# Substitutions in an antibody Fv against a Bacillus Stc1 domain-containing protein

The target is an Stc1 domain-containing protein from Bacillus, or possibly one domain of it. Its site combines an acidic, cysteine-bearing loop with neighbouring strands and a helix that offers both nonpolar and basic side chains.

Target sequence: MKNKKQCSYCKKVKNLDDFHNHARTPDGKQTRCKPCNVASKTTNKLTPIIQIEVNGEIIDHRECKDCGDTLPLGSFYSNGRDGFRPRCKMCYNAREERTKAMRQALTSEK

Starting Fv: VH: QVQLVQSGAEVKKPGASVKVSCKASGYDSTDRFMHWVRQAPGQGLEWMGYIDIDDSLTKYNEKFRGKATMTSDTSASTAYMELSSLRSDDTAVYYCARRGRGERALSYWGQGTTVTVSS VL: DIVMTQSPSTLSASVGDRVTITCKASQDIQKFLAWYQQKPGKAPKLLISDASKLQSGVPSRFSGSGSGTEFTLTISSLQPDDFATYFCQQYLISPRTFGQGTKLEIK

The predicted pose of the binder on its target:
Amino acid sequence: MKNKKQCSYCKKVKNLDDFHNHARTPDGKQTRCKPCNVASKTTNKLTPIIQIEVNGEIIDHRECKDCGDTLPLGSFYSNGRDGFRPRCKMCYNAREERTKAMRQALTSEK
Amino acid sequence: QVQLVQSGAEVKKPGASVKVSCKASGYDSTDRFMHWVRQAPGQGLEWMGYIDIDDSLTKYNEKFRGKATMTSDTSASTAYMELSSLRSDDTAVYYCARRGRGERALSYWGQGTTVTVSS
Amino acid sequence: DIVMTQSPSTLSASVGDRVTITCKASQDIQKFLAWYQQKPGKAPKLLISDASKLQSGVPSRFSGSGSGTEFTLTISSLQPDDFATYFCQQYLISPRTFGQGTKLEIK
């Protein structure tokens, strides 16, 4: 148990050797296991914009990289440039709330 | 090897509720979304929606909003679907299903849970 | 909602026959169509995704084609194991919708 930790991505408990080193974390290890660290890099690639007719109007859409739904670009947060975030607003917000809750749980269970 | 194992068949009276479970094992950690699909006797398949097992984020087919309530237990890798105010036309087989890696289609299916609503 | 219409609803055929099942979408769904096989008392099995991508473990006698609004599933030489009901599904626009099914029966 003490030589193991839970991967933040897949939620499986793995040996510390299954995590890359990271100098800025409390245990000196990445929060994602080695396979999930690779998977998260490939999932950052944006899906193509496609055009779909909605009520007689052509609207740009994109597949959300989390839920896989094809949604209008207005369903994605801007990245502060000409682009949009890869996760839809629903998935983005849920992921941010989970990260916040996980941080609070870890600091509270000392 | 992904497996989805559902709870057993249920027989209910009109007005009751039922909660169907779907436990996932061996699944790829990159897809957390459990879909639900209904099949009434002699009918085709109807997509009911999905739930993110980790975050409880849900999306419903509007046809089933108010009838179905999806929940999850992250620690048990289990999704639930509760059907309320049951009527005889809620009689159906209810499947859980998941996407495969690199797929948008539903690659993995539970064995189905038969819900029978009769007086 | 996108309506998916399959034809025929029932198809009678013999072992060794070539059969084709058609699926029409009420609007352009590009390539985002799957084919499922279902046998009585069993869950659906994914055969083909993205109109033409054959799934691992599915016999090569199965093939899919089409894009936009018209799609076909073809079985080049029927085997006894192929008598089942077949469903198409679109997954471009929520809610996902299935065709009403095509029952493939032994002649």

HC and LC mark the binder's heavy and light chains, each numbered sequentially. All structures and outcomes here are computed rather than measured, so they may be mistaken. Each mutant is compared with the baseline, the best design so far.

## HC Glu103Lys + LC Ser52Thr + LC Ile93Leu

Q: What comes of one charge reversal and two conservative substitutions?

A: By the model, this mutant is more likely to bind, and it becomes the baseline. LC Leu93 rests against target Ile52, as isoleucine does, while the other two positions make no lasting contact before or after. The contacts do not explain the gain.

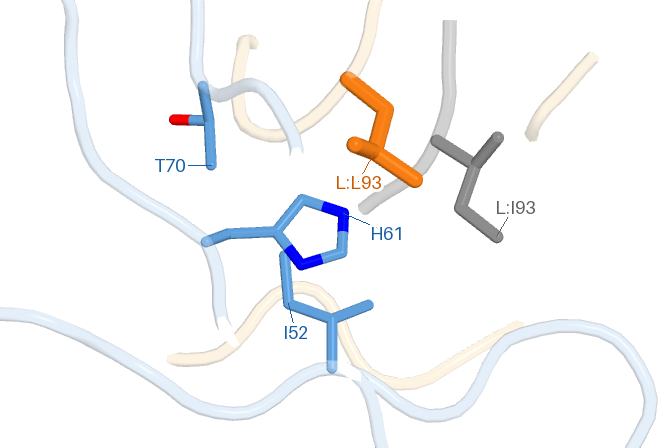
LC Ile93Leu beside target Ile52, His61 and Thr70, with the old side chain gray, the new one orange and target residues blue. Each close-up shows one of several predicted models, with close polar atoms joined by dashes; some don't hold up in repeat predictions, and the text doesn't count them.

## HC Arg99Trp + LC Leu92Asp

Q: What if an arginine turns aromatic and a leucine acidic?

A: Binding becomes far less likely in the model, and the baseline stays. HC Arg99 hydrogen-bonds to the backbone of target Asp66 and Cys67, and LC Leu92 lies against target Ile52 and Thr70. The mutant cannot be placed reliably. Losing those bonds or putting charge on a nonpolar patch could each be responsible.

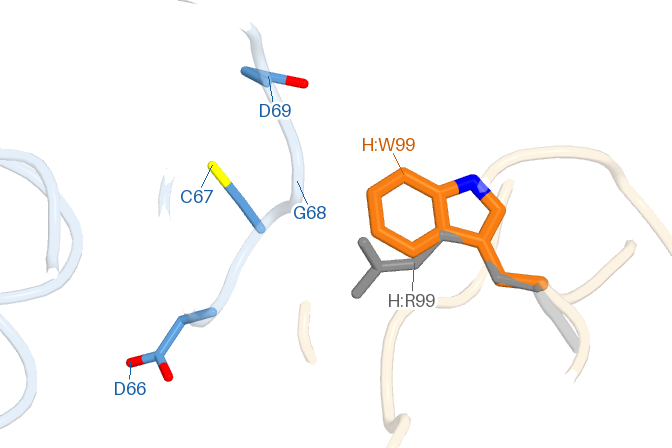
HC Arg99Trp, overlaid on the baseline pose, near target Asp66, Cys67, Gly68 and Asp69.

## HC Asp28Val + HC Arg99Phe

Q: How do two hydrophobic residues fare in place of charged ones?

A: The model finds this mutant far less likely to bind, with no dependable pose, so it is dropped. HC Asp28 has no stable contact to lose. Suspicion falls on HC Phe99, whose ring cannot donate arginine's hydrogen bonds to the target backbone.

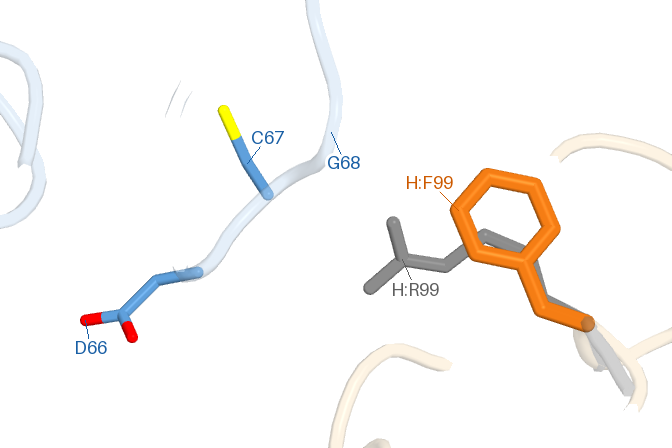
HC Arg99Phe, overlaid on the baseline pose, near target Asp66, Cys67 and Gly68.

## HC Asp28Thr + HC Arg101Gly

Q: Does removing a charge from each of two loops matter?

A: The mutant is about as likely to bind, by the model, and the baseline stands. HC Arg101 only grazes target Ala39, and glycine gives up that touch. HC position 28 holds no contact either way, so little seems at stake.

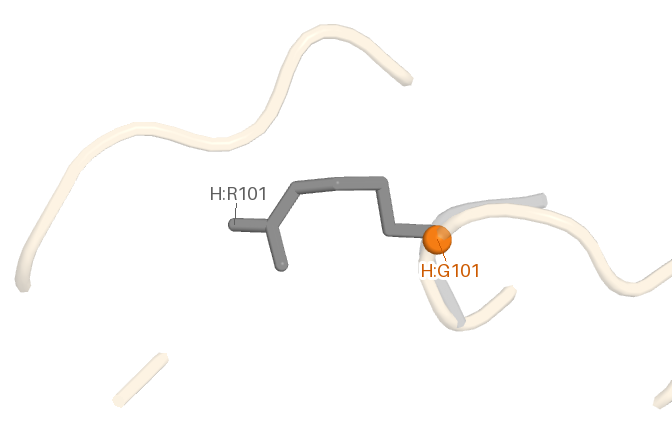
HC Arg101Gly, with no target residue near enough to draw.

## HC Leu57Phe + HC Lys59Arg

Q: What happens when two contact residues grow but keep their character?

A: They leave the design far less likely to bind in the model, and neither is kept. HC Leu57 nestles against target Met90, Cys91 and Ala94, whereas phenylalanine misses Ala94. HC Arg59 retains lysine's salt bridge to target Asp69 and adds packing there, and HC Tyr27 newly meets target Pro35. The extra bulk may fit poorly, though these contacts hardly explain so large a fall.

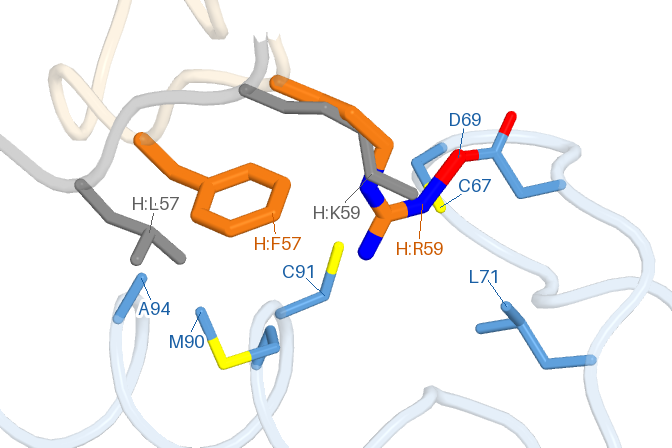
HC Leu57Phe + HC Lys59Arg among target residues including Asp69, Met90, Cys91 and Ala94.

## HC Ser29Thr + HC Lys103Glu

Q: What follows from adding a methyl group and restoring the original glutamate?

A: The modelled likelihood of binding hardly moves, so the baseline remains. Neither position engages the target before or after. This suggests that HC Lys103 is not the main source of the first mutant's gain.

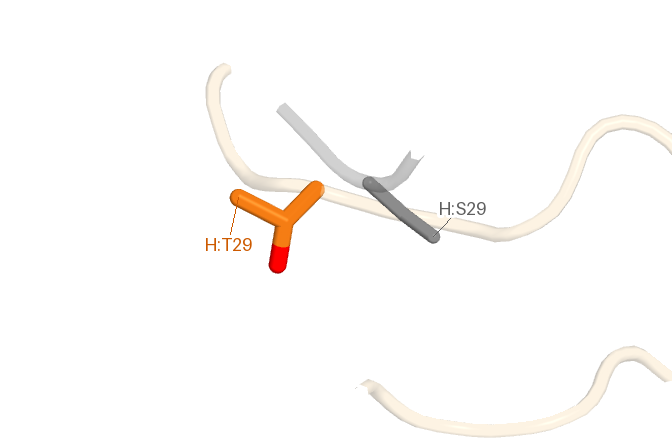
HC Ser29Thr, with no target residue close enough to show.

## HC Phe33Val + HC Asp55Asn + HC Arg99Asn

Q: How does the interface respond to a valine and two neutral amides?

A: This mutant is far less likely to bind, by the model, and is discarded. In the baseline, HC Phe33 covers target Asp66 and Cys67, HC Arg99 bonds to their backbone, and HC Asp55 touches target Ala94 and pairs with target Arg98. No trustworthy pose emerges. Shortening two residues that hold the same loop is a plausible cause, but none of the three is isolated.

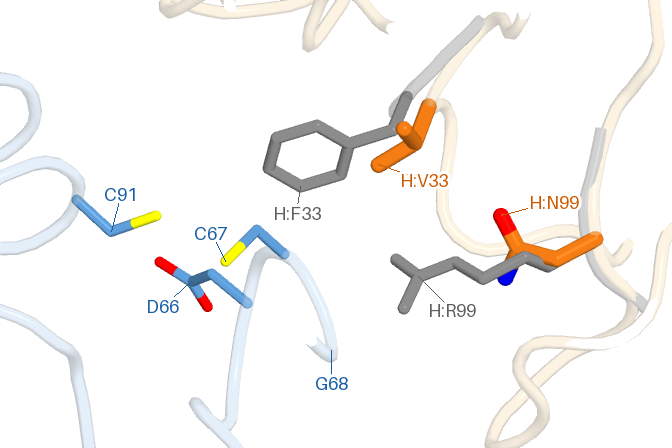
HC Phe33Val + HC Arg99Asn, overlaid on the baseline pose, near target Asp66, Cys67, Gly68 and Cys91.

## HC Asp28Thr + HC Arg101Lys

Q: Suppose the threonine returns while HC position 101 stays positive?

A: The model rates binding about equally likely, and the baseline is unchanged. HC Thr28 again finds no partner, and lysine loses arginine's faint touch on target Ala39. With glycine also tolerated, this charge appears dispensable.

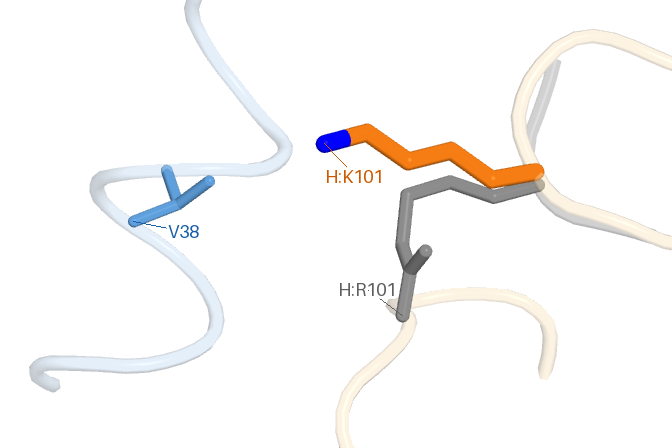
HC Arg101Lys near target Val38.

## HC Lys103Glu + LC Gln30Asn

Q: What does a shorter amide do alongside the restored glutamate?

A: The pair is less likely to bind, by the model, and is set aside. LC Gln30 hydrogen-bonds to the backbone of target Gln51, while asparagine leans on target Ile52 instead. The binder shifts: HC Tyr50 loses target Asp69, HC Asp52 and Asp55 gain salt bridges to target Arg95, and the backbone bond to target Arg98 passes from HC Asp54 to HC Asp55. HC Glu103 makes no contact and is tolerated in an earlier mutant, so asparagine is the likelier cause.

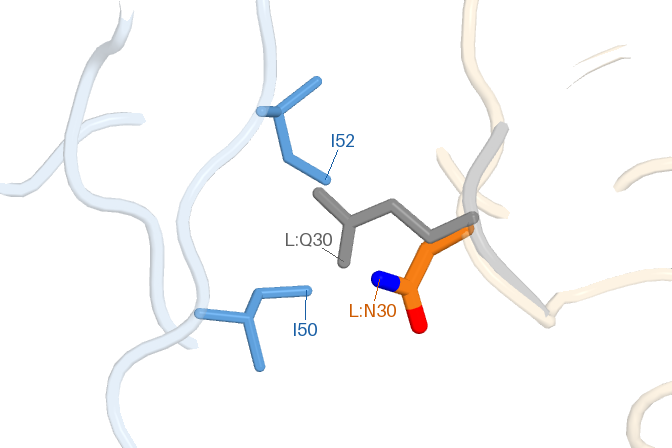
LC Gln30Asn beside target Ile50 and Ile52.

## HC Asp28Thr + HC Tyr50Ile

Q: And if that threonine accompanies a swap of tyrosine for isoleucine?

A: Predicted binding is far less likely, with no reliable placement, and the baseline holds. HC Tyr50 lies against target Cys67 and Asp69 and hydrogen-bonds to the latter. Isoleucine has neither ring nor hydroxyl. Since HC Asp28Thr appears in two neutral mutants, losing the tyrosine probably does the damage.

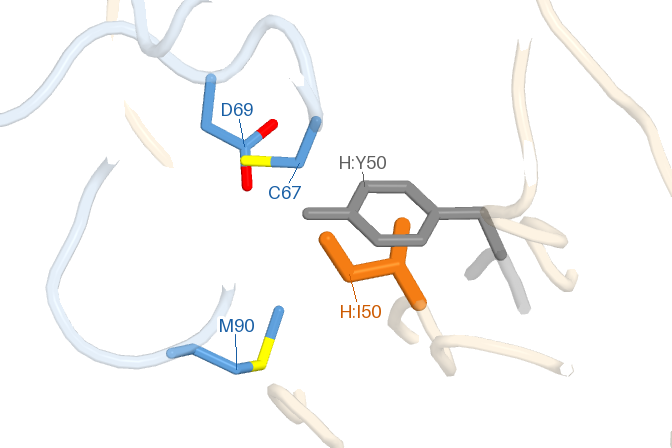
HC Tyr50Ile near target Cys67, Asp69 and Met90.

## HC Arg104His + LC Leu92Tyr

Q: What is the effect of two rings near target Thr70?

A: By the model, the mutant is far less likely to bind, and it is rejected. HC Arg104 forms a salt bridge with target Glu63 and hydrogen-bonds to target Thr70 and the Gly68 backbone. Histidine, shorter and mostly neutral, probably cannot span that network, and tyrosine may crowd LC Leu92's place on target Ile52 and Thr70. The pose is too uncertain to say which matters more.

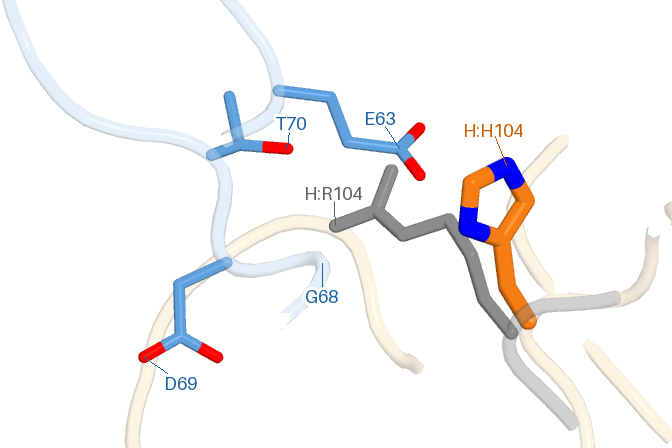
HC Arg104His, overlaid on the baseline pose, near target Glu63, Gly68, Asp69 and Thr70.

## HC Asp54Tyr + HC Lys59Arg

Q: How does HC Arg59 fare with a tyrosine nearby?

A: The model makes this mutant less likely to bind, so it is not adopted. HC Tyr54 trades a backbone hydrogen bond to target Arg98 for packing against target Lys11 and Arg98. HC Arg59 keeps the salt bridge and presses on target Asp69 and Met90. Meanwhile HC Arg32 leaves target Asp66 and approaches target Arg98, which may repel it. Both mutants carrying HC Arg59 lose ground, though neither isolates it.

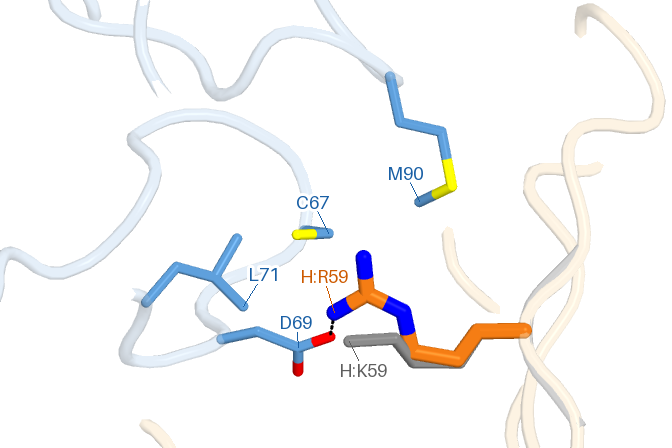
HC Lys59Arg beside target Cys67, Asp69, Leu71 and Met90.

## HC Asp52Ser + LC Gln30Tyr

Q: What if an acid becomes serine and an amide becomes tyrosine?

A: The design is more likely to bind, by the model, and both substitutions enter the baseline. LC Tyr30 preserves the hydrogen bond to the target Gln51 backbone and adds packing against target Ile50. HC position 52 has no lasting contact in either form. The added nonpolar contact is a reasonable explanation, though serine may contribute.

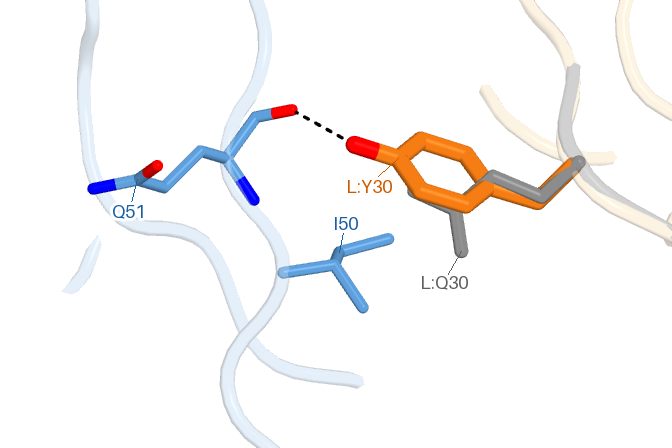
LC Gln30Tyr beside target Ile50 and Gln51.

## HC Ser29Leu + HC Asp55Thr

Q: What comes of adding a leucine and replacing a salt-bridging aspartate?

A: Binding is more likely in the model, making this the new baseline. HC Thr55 gives up the salt bridge to target Arg98 but extends its packing from target Ala94 to Arg95 and Arg98. HC Asp54 also settles against target Arg98, while HC Arg32 loses its bridge to target Asp66. HC position 29 still makes no steady contact. Close fit may matter more than charge on this helix, although the substitutions are not separated.

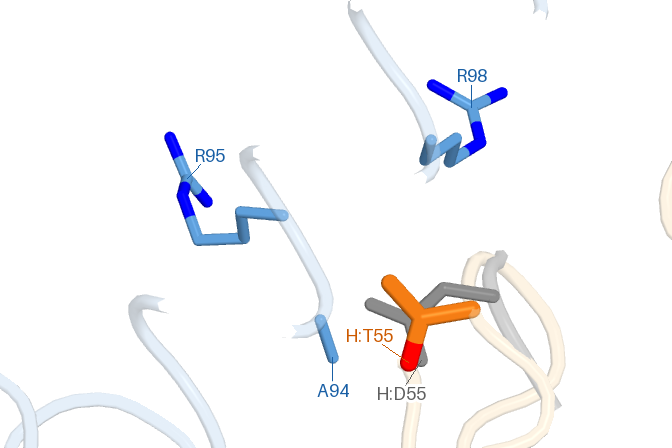
HC Asp55Thr beside target Ala94, Arg95 and Arg98.

## HC Phe33Met + HC Arg99Tyr + LC Ser94Lys

Q: How do three substitutions around the target's acidic loop add up?

A: The result is far less likely to bind, by the model, and the baseline stays. HC Met33 keeps target Cys67 but loses Asp66, and HC Tyr99 merely brushes target Cys67 and Gly68, without arginine's backbone bonds. LC Lys94 turns a faint contact with target Asp69 into a salt bridge, and LC Arg96 adds another. The pose shifts, costing LC Leu92 its packing on target Thr70. New charge pairs apparently cannot replace the original hold on the loop.

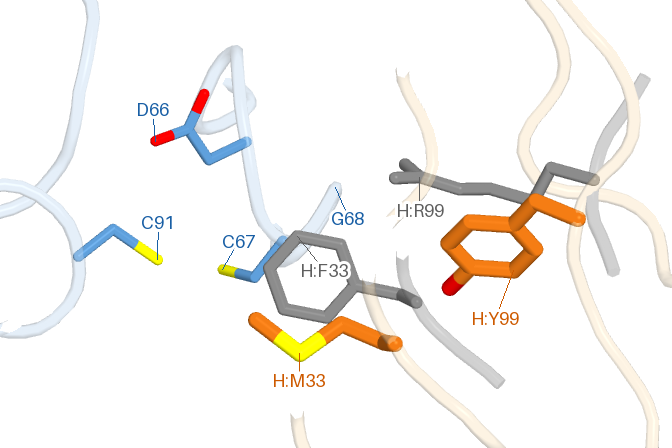
HC Phe33Met + HC Arg99Tyr near target Asp66, Cys67, Gly68 and Cys91.

## What the target wants

The best design carries HC Ser29Leu + HC Asp52Ser + HC Asp55Thr + HC Glu103Lys + LC Gln30Tyr + LC Ser52Thr + LC Ile93Leu. By the model it is far more likely to bind than the start, with moderate confidence in its interface.

Final Fv: VH: QVQLVQSGAEVKKPGASVKVSCKASGYDLTDRFMHWVRQAPGQGLEWMGYISIDTSLTKYNEKFRGKATMTSDTSASTAYMELSSLRSDDTAVYYCARRGRGKRALSYWGQGTTVTVSS VL: DIVMTQSPSTLSASVGDRVTITCKASQDIYKFLAWYQQKPGKAPKLLISDATKLQSGVPSRFSGSGSGTEFTLTISSLQPDDFATYFCQQYLLSPRTFGQGTKLEIK

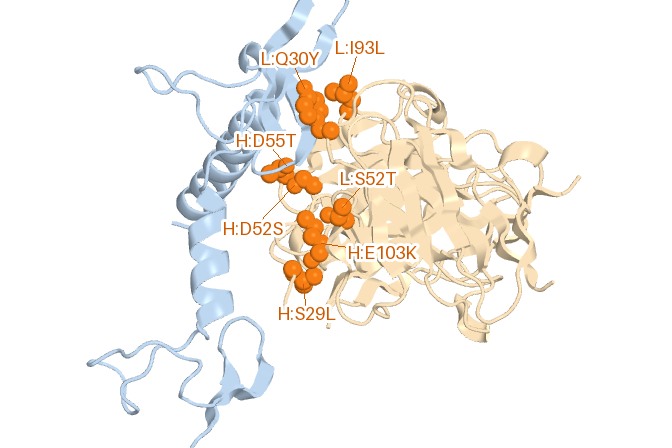
The final complex, with the target pale blue, the binder pale orange and side chains that differ from the start as orange spheres.

The predictions favor a precise hold on the target from Glu63 to Thr70: arginines at HC 99 and 104 for hydrogen bonds to its backbone, aromatic HC Phe33 and Tyr50 around target Cys67, and HC Lys59 opposite target Asp69. At the flanks they favor packing, with HC Leu57 and Thr55 on the helix, and LC Tyr30, Leu92 and Leu93 over target Ile50 and Ile52. HC positions 28, 29, 101 and 103 appear tolerant.

They disfavor replacing the central arginines or aromatics, enlarging HC 57 and 59 together, shortening LC 30, or making LC 92 acidic or bulky. Each of these lessons is inferred from substitutions made in combination.